# Substitutions in a minibinder for a YceI-like protein

The target is a lipid/polyisoprenoid-binding YceI-like domain-containing protein from Burkholderiales.

Target sequence: MFRKCLLLILCCTGMSGYAADKYIVDQEHTYSNFEYKHWGLSLQRGRFDRNSGSIELDMENKTGSLQIAIEADSINTGSDTFNNILRSTSFFNAEKYPKIFFQSNKLVFNEDKLVQVEGDLTIKDVTRKVTVDITQFDCRFMIIYLKRACGANGYTKILRSDYGVGRYVPFVSDEVTLSFSVEAIKE

Starting binder: GVTGRQRAMQALLKATFLAYKGLLSKESISDFENMFARLDELEADGSPAADAEYAKLLKEVKTIIFLL

Structure prediction before any mutation:
Amino acid sequence: MFRKCLLLILCCTGMSGYAADKYIVDQEHTYSNFEYKHWGLSLQRGRFDRNSGSIELDMENKTGSLQIAIEADSINTGSDTFNNILRSTSFFNAEKYPKIFFQSNKLVFNEDKLVQVEGDLTIKDVTRKVTVDITQFDCRFMIIYLKRACGANGYTKILRSDYGVGRYVPFVSDEVTLSFSVEAIKE
Amino acid sequence: GVTGRQRAMQALLKATFLAYKGLLSKESISDFENMFARLDELEADGSPAADAEYAKLLKEVKTIIFLL
């Protein structure tokens, strides 16, 4: 009797710190943007239109994880010519590398606000650690879904040359700002 | 065949490439050298199919150098 009660207590304590909620990325309200300098003259912007994935959040323990996939061929600059160049072997080579991945298990909170995510960004065959600074984070119950949802904005800066996609510097800058708009709905 | 306006654009793009070649990566230099060599081949071919490919490639080089 005592051994069975002790085992139950240990199982409960071991499981209680593990209660993460799973959220599914809302593709309709999620975009990955990029921004670079053209001839040093202005900031030009494009985006990836199709983004998917899952997010685990444990708000009690202030931990979580992300697995995000970005469809490389969803690149949208407003120019068919530019989109085709970016999909080509000179840049993303979207036929061979159809997805860009971001994976993280290191979420940083200040009180109840997510402020930073450290993770691995994979472009083509290169994976590098990046830190995403979070500029907006809110969660709330959404009557239209009858579920909790969370939303966030964030950014990070990368060098294209670090991923083997640094062609045509200085006509287009090596430094690129990646900006994210993400919404996710609790499963 | 290719037009005089197209040849003038190719010459401008080539001159810009050469002026900036020392700042470009080895991979970028190789890309441009291959694209300009291909433009020369297509001009020499002169067929309707070659003219169409020339126009497309010229626009691509222009976009890379000036319009990205």

The structures here are computed, so every effect on binding is a prediction rather than a measurement.

## L23→Y + L68→V

What happens when one binder leucine grows and another shrinks?

Prediction: Binding is reduced. Originally, L23 rests against target P170, while the terminal L68 touches target F82 and V172. Valine may fall short of those residues, but the mutant has no reliable modeled placement, and either substitution could be responsible. The starting binder remains the working design.

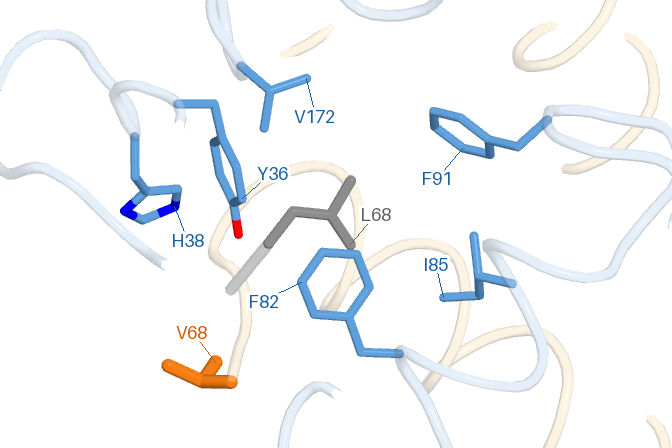
L68→V overlaid on the earlier pose near target F82 and V172, with the old side chain gray, the new one orange and target residues blue. Dashes in these pictures mark polar contacts in a single prediction; the discussion ignores those that don't recur across predictions.

## L24→I

Can isoleucine stand in for leucine in the binder's first loop?

Prediction: This mutant is expected to bind far worse. L24 leans on target F171. Isoleucine is equally large but branches nearer the backbone, which suggests that shape matters here, although its own contacts are uncertain.

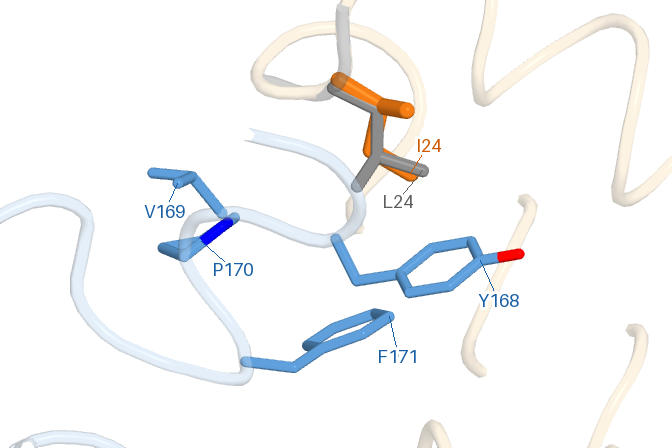
L24→I overlaid on the earlier pose beside target Y168, P170 and F171.

## T63→S

Does the binder need this threonine's methyl group?

Prediction: Removing it greatly weakens modeled binding. From the binder's third helix, T63 meets T81 and I85 on a target helix. Serine keeps the hydroxyl, so lost nonpolar packing is a plausible cause, though no dependable structure confirms it.

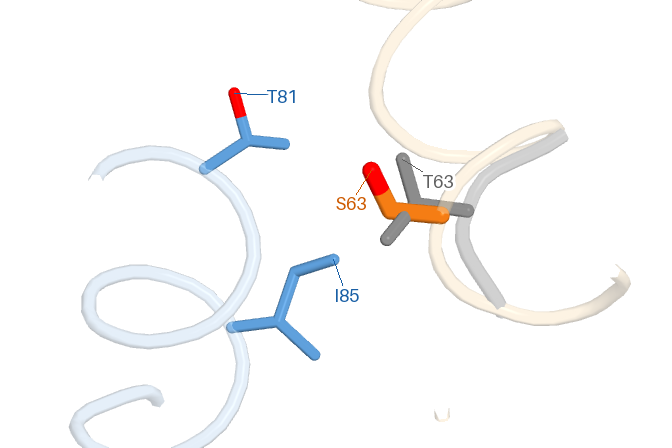
T63→S with target T81 and I85.

## F32→W

How does a larger ring fare in the binder's second helix?

Prediction: Tryptophan is predicted to impair binding. F32 lies against target Y168 and F171, and a double ring may crowd these aromatic neighbors. Where it would settle is unclear.

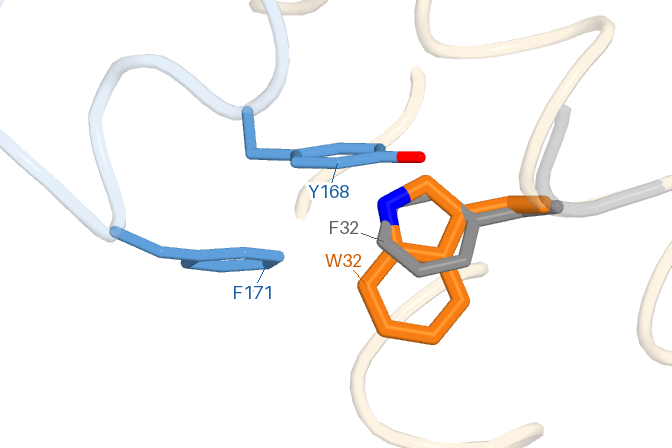
F32→W overlaid on the earlier pose next to target Y168 and F171.

## I64→W + L68→Y

What do aromatics do near the binder's C-terminus?

Prediction: Computed binding is sharply reduced. I64 contacts target I85 and Y168, and L68 contacts target F82 and V172. Rigid rings may fit these spaces poorly, but the mutant cannot be placed with confidence, and the two effects cannot be separated.

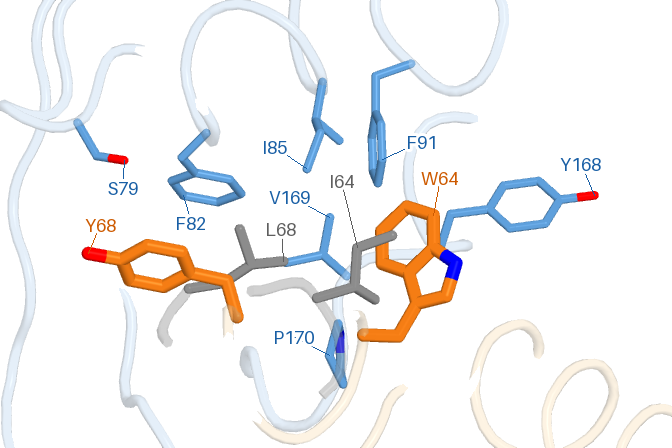
I64→W + L68→Y among target F82, I85, F91 and Y168.

## Y20→N + T63→I

What if one binder site becomes smaller and another greasier?

Prediction: The pair is expected to be highly damaging. Y20, in the first helix, spans target W39 and F171, a surface asparagine probably cannot cover. Isoleucine also removes the hydroxyl from a residue beside target T81 and I85. With no trustworthy pose, either change could account for the result.

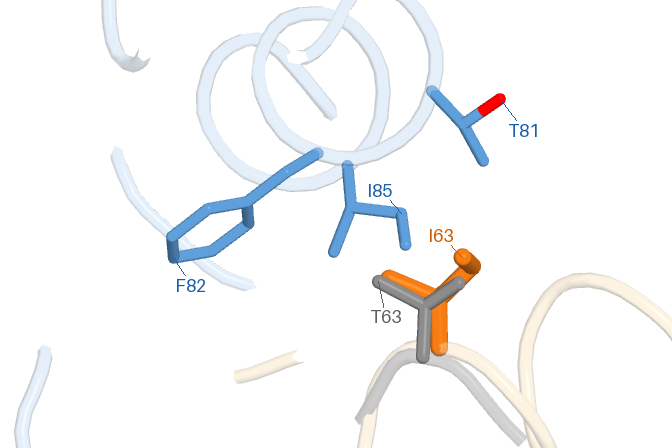
T63→I beside target T81, F82 and I85.

## S28→Y + I64→L

Can the binder take a tyrosine at 28 along with a leucine at 64?

Prediction: The mutant is predicted to bind much worse. S28, in the second helix, sits against target Y168 and hydrogen-bonds to its backbone. Tyrosine is probably too long to keep that bond, while leucine reshapes another contact with the same target residue. The new arrangement is unresolved.

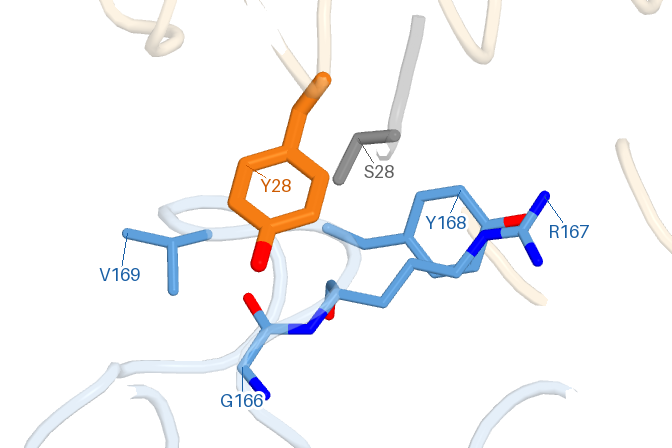
S28→Y near target R167, Y168 and V169.

## I65→F + L68→H

How do phenylalanine and histidine compare with these aliphatic binder residues?

Prediction: Together they strongly impair modeled binding. I65 touches target F171, and its backbone hydrogen-bonds to target W39. A ring might disturb that geometry, and polar histidine may suit target F82 and V172 less well than leucine does. No reliable complex is available to test either idea.

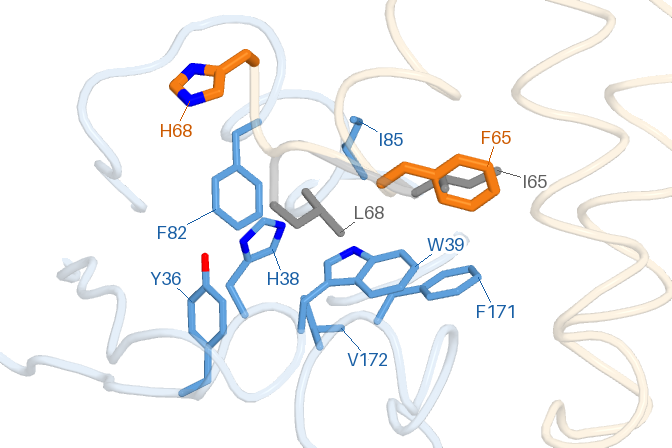
I65→F + L68→H overlaid on the earlier pose near target W39, F82, F171 and V172.

## E27→R + D31→R

What follows from reversing two charges on the binder's second helix?

Prediction: Binding is expected to be greatly reduced. Both acids contact target R167, with D31 forming a salt bridge to it and a hydrogen bond to target Y168. The arginines' positions are uncertain, but they likely turn attraction into repulsion.

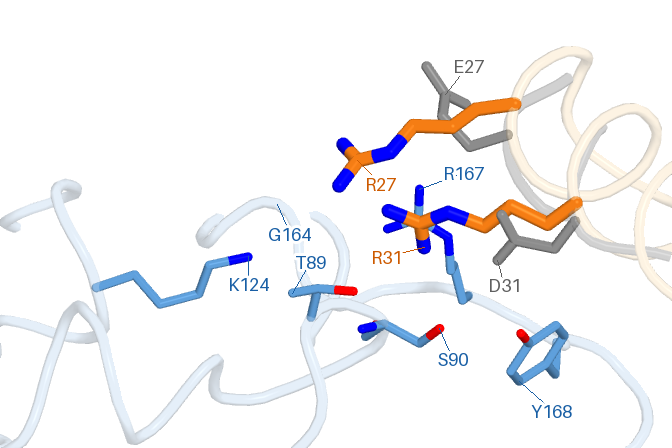
E27→R + D31→R overlaid on the earlier pose around target S90, R167 and Y168.

## L23→R + F32→L

What does the starting binder make of arginine at 23 and leucine at 32?

Prediction: This mutant is predicted to bind better and becomes the working design. R23 keeps the first helix's contact with target P170, plausibly through its hydrocarbon stem. L32 still meets target Y168 but no longer reaches F171. Elsewhere, binder L68 gains contact with target Y168, and binder K59 stops packing against target T81. A smaller residue at 32 may let the surfaces settle differently, though neither substitution is tested alone.

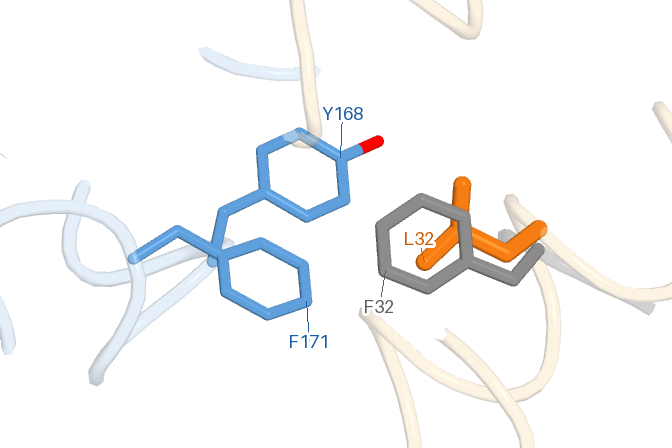
F32→L with target Y168 and F171.

## T63→W + I64→Y

Is there room for adjacent aromatics on the binder's third helix?

Prediction: The substitutions severely weaken computed binding. In the working design, T63 lies against target T81 and I85, and I64 against target Y168. The added bulk could hold the helix away from the target, although the mutant has no clear binding position.

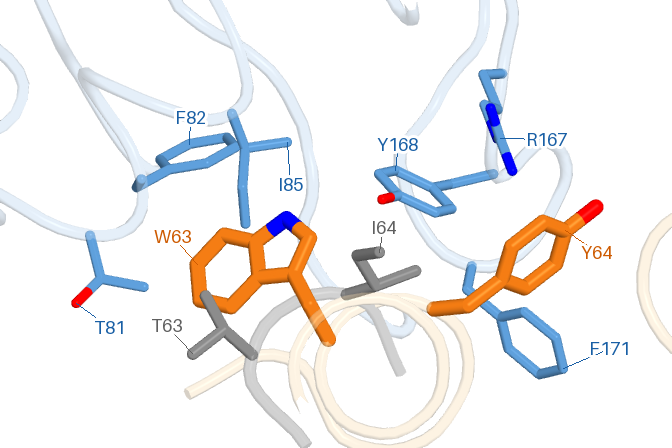
T63→W + I64→Y near target T81, I85 and Y168.

## I65→Y + L68→T

How do hydroxyl-bearing side chains fare at the binder's end?

Prediction: The mutant is expected to bind worse. I65 rests on target F171, and L68 now reaches target F82, Y168 and V172. Threonine may be too short and polar for that patch, or tyrosine too large at 65. The modeled pose is too uncertain to say.

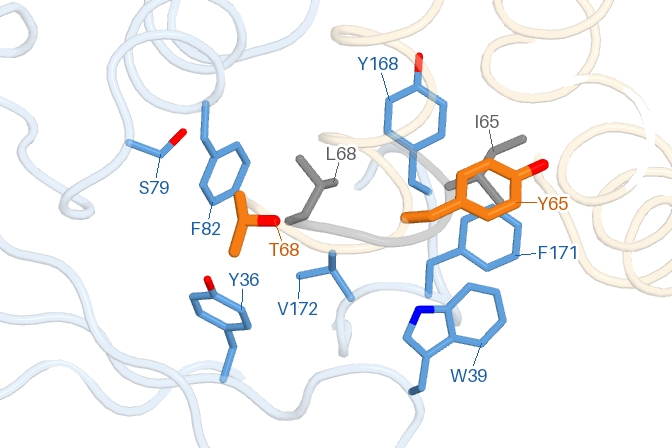
I65→Y + L68→T among target W39, F82, F171 and V172.

## P48→E + L67→G

Do binder residues with little target contact matter?

Prediction: This pair is predicted to impair binding. Position 48 makes no steady contact in either form, and 67 only grazes target H38. Yet binder F66 loses its packing with target W39, and binder L68 its backbone hydrogen bond to target Y36. New contacts from binder K59 and T63 to target T81 and F82, respectively, apparently do not compensate. Flexible glycine may loosen the end of the third helix.

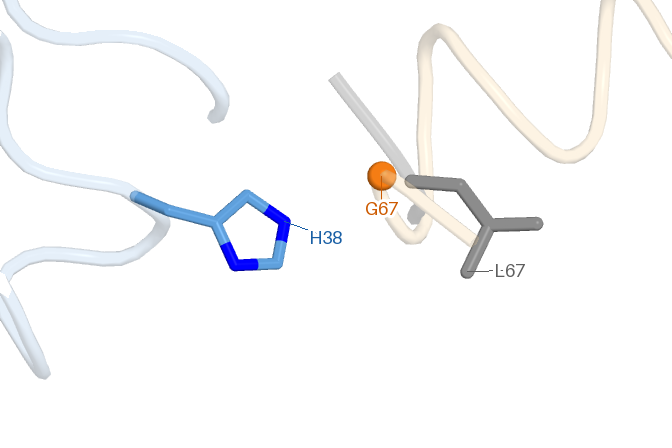
L67→G beside target H38.

## E60→V + L67→D

What if the binder's third helix loses an acid at 60 and gains one at 67?

Prediction: Computed binding is improved, and both substitutions join the working design. V60 keeps the contact with target I85, a hydrocarbon side chain that probably suits valine better than glutamate. D67 only brushes target H38 and now F82, while binder T63 gains packing against F82. The credit belongs to the pair.

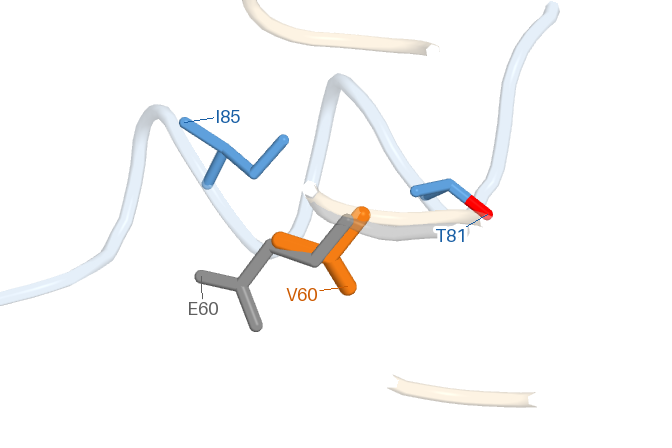
E60→V next to target T81 and I85.

## L68→M

How does methionine serve as the binder's terminal residue?

Prediction: It is expected to strengthen binding greatly, and the working design takes it on. Like leucine, M68 touches target F82, Y168 and V172, but the backbone hydrogen bond to target Y36 is gone. The contacts alone do not explain the gain. A longer, unbranched side chain may simply mold better to this hydrophobic patch.

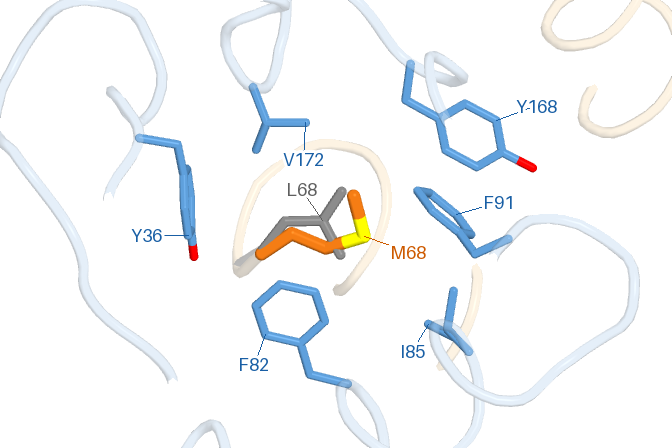
L68→M among target Y36, F82, Y168 and V172.

## F66→Q

Can glutamine replace the ring near the end of the binder's third helix?

Prediction: Modeled binding is reduced, so F66 stays. Q66 preserves the backbone hydrogen bond to target H38 but loses the packing against target W39, suggesting that the ring contributes something of its own.

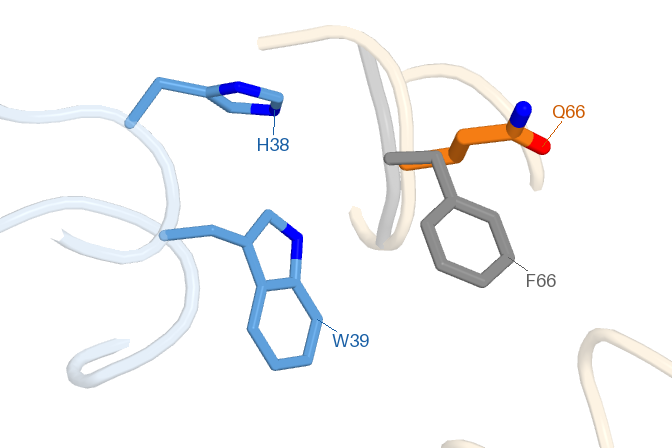
F66→Q with target H38 and W39.

## What this target wants from a binder

The best design carries L23→R + F32→L + E60→V + L67→D + L68→M and is predicted to bind far better than the starting binder.

Final sequence: GVTGRQRAMQALLKATFLAYKGRLSKESISDLENMFARLDELEADGSPAADAEYAKLLKVVKTIIFDM

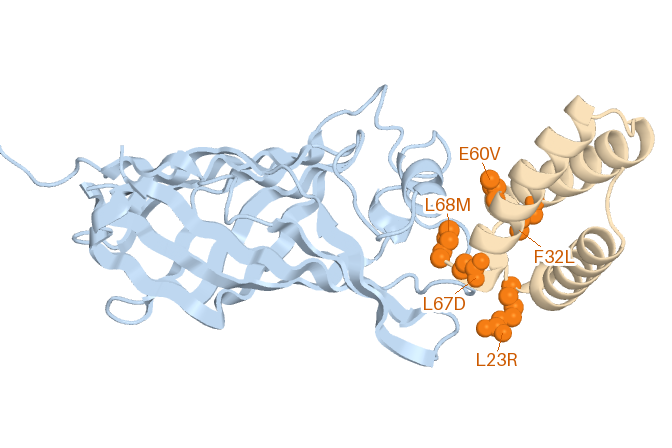
The whole final complex, with the target pale blue, the binder pale orange and side chains that differ from the start as orange spheres.

The predictions favor closely fitted, mostly nonpolar side chains along the binder's third helix and tail: V60 and T63 against target I85, I64 against target Y168, and I65 against target F171. Flexible M68 is the clearest single gain. Binder rings Y20 and F66 cover target W39, while the backbone at 65 and 66 hydrogen-bonds to target W39 and H38.

Along the target loop from R167 to F171, the favored binder has leucines at 24 and 32, a small hydrogen-bonding serine at 28, and acids at 27 and 31 facing target R167. Arginine is accommodated at 23.

The predictions argue against isoleucine at 24, tryptophan at 32, serine at 63 and glutamine at 66. Paired substitutions also caution, less specifically, against positive charge at 27 and 31, new rings at 28, 63–65 or 68, short side chains at 20 or 68, and glycine at 67.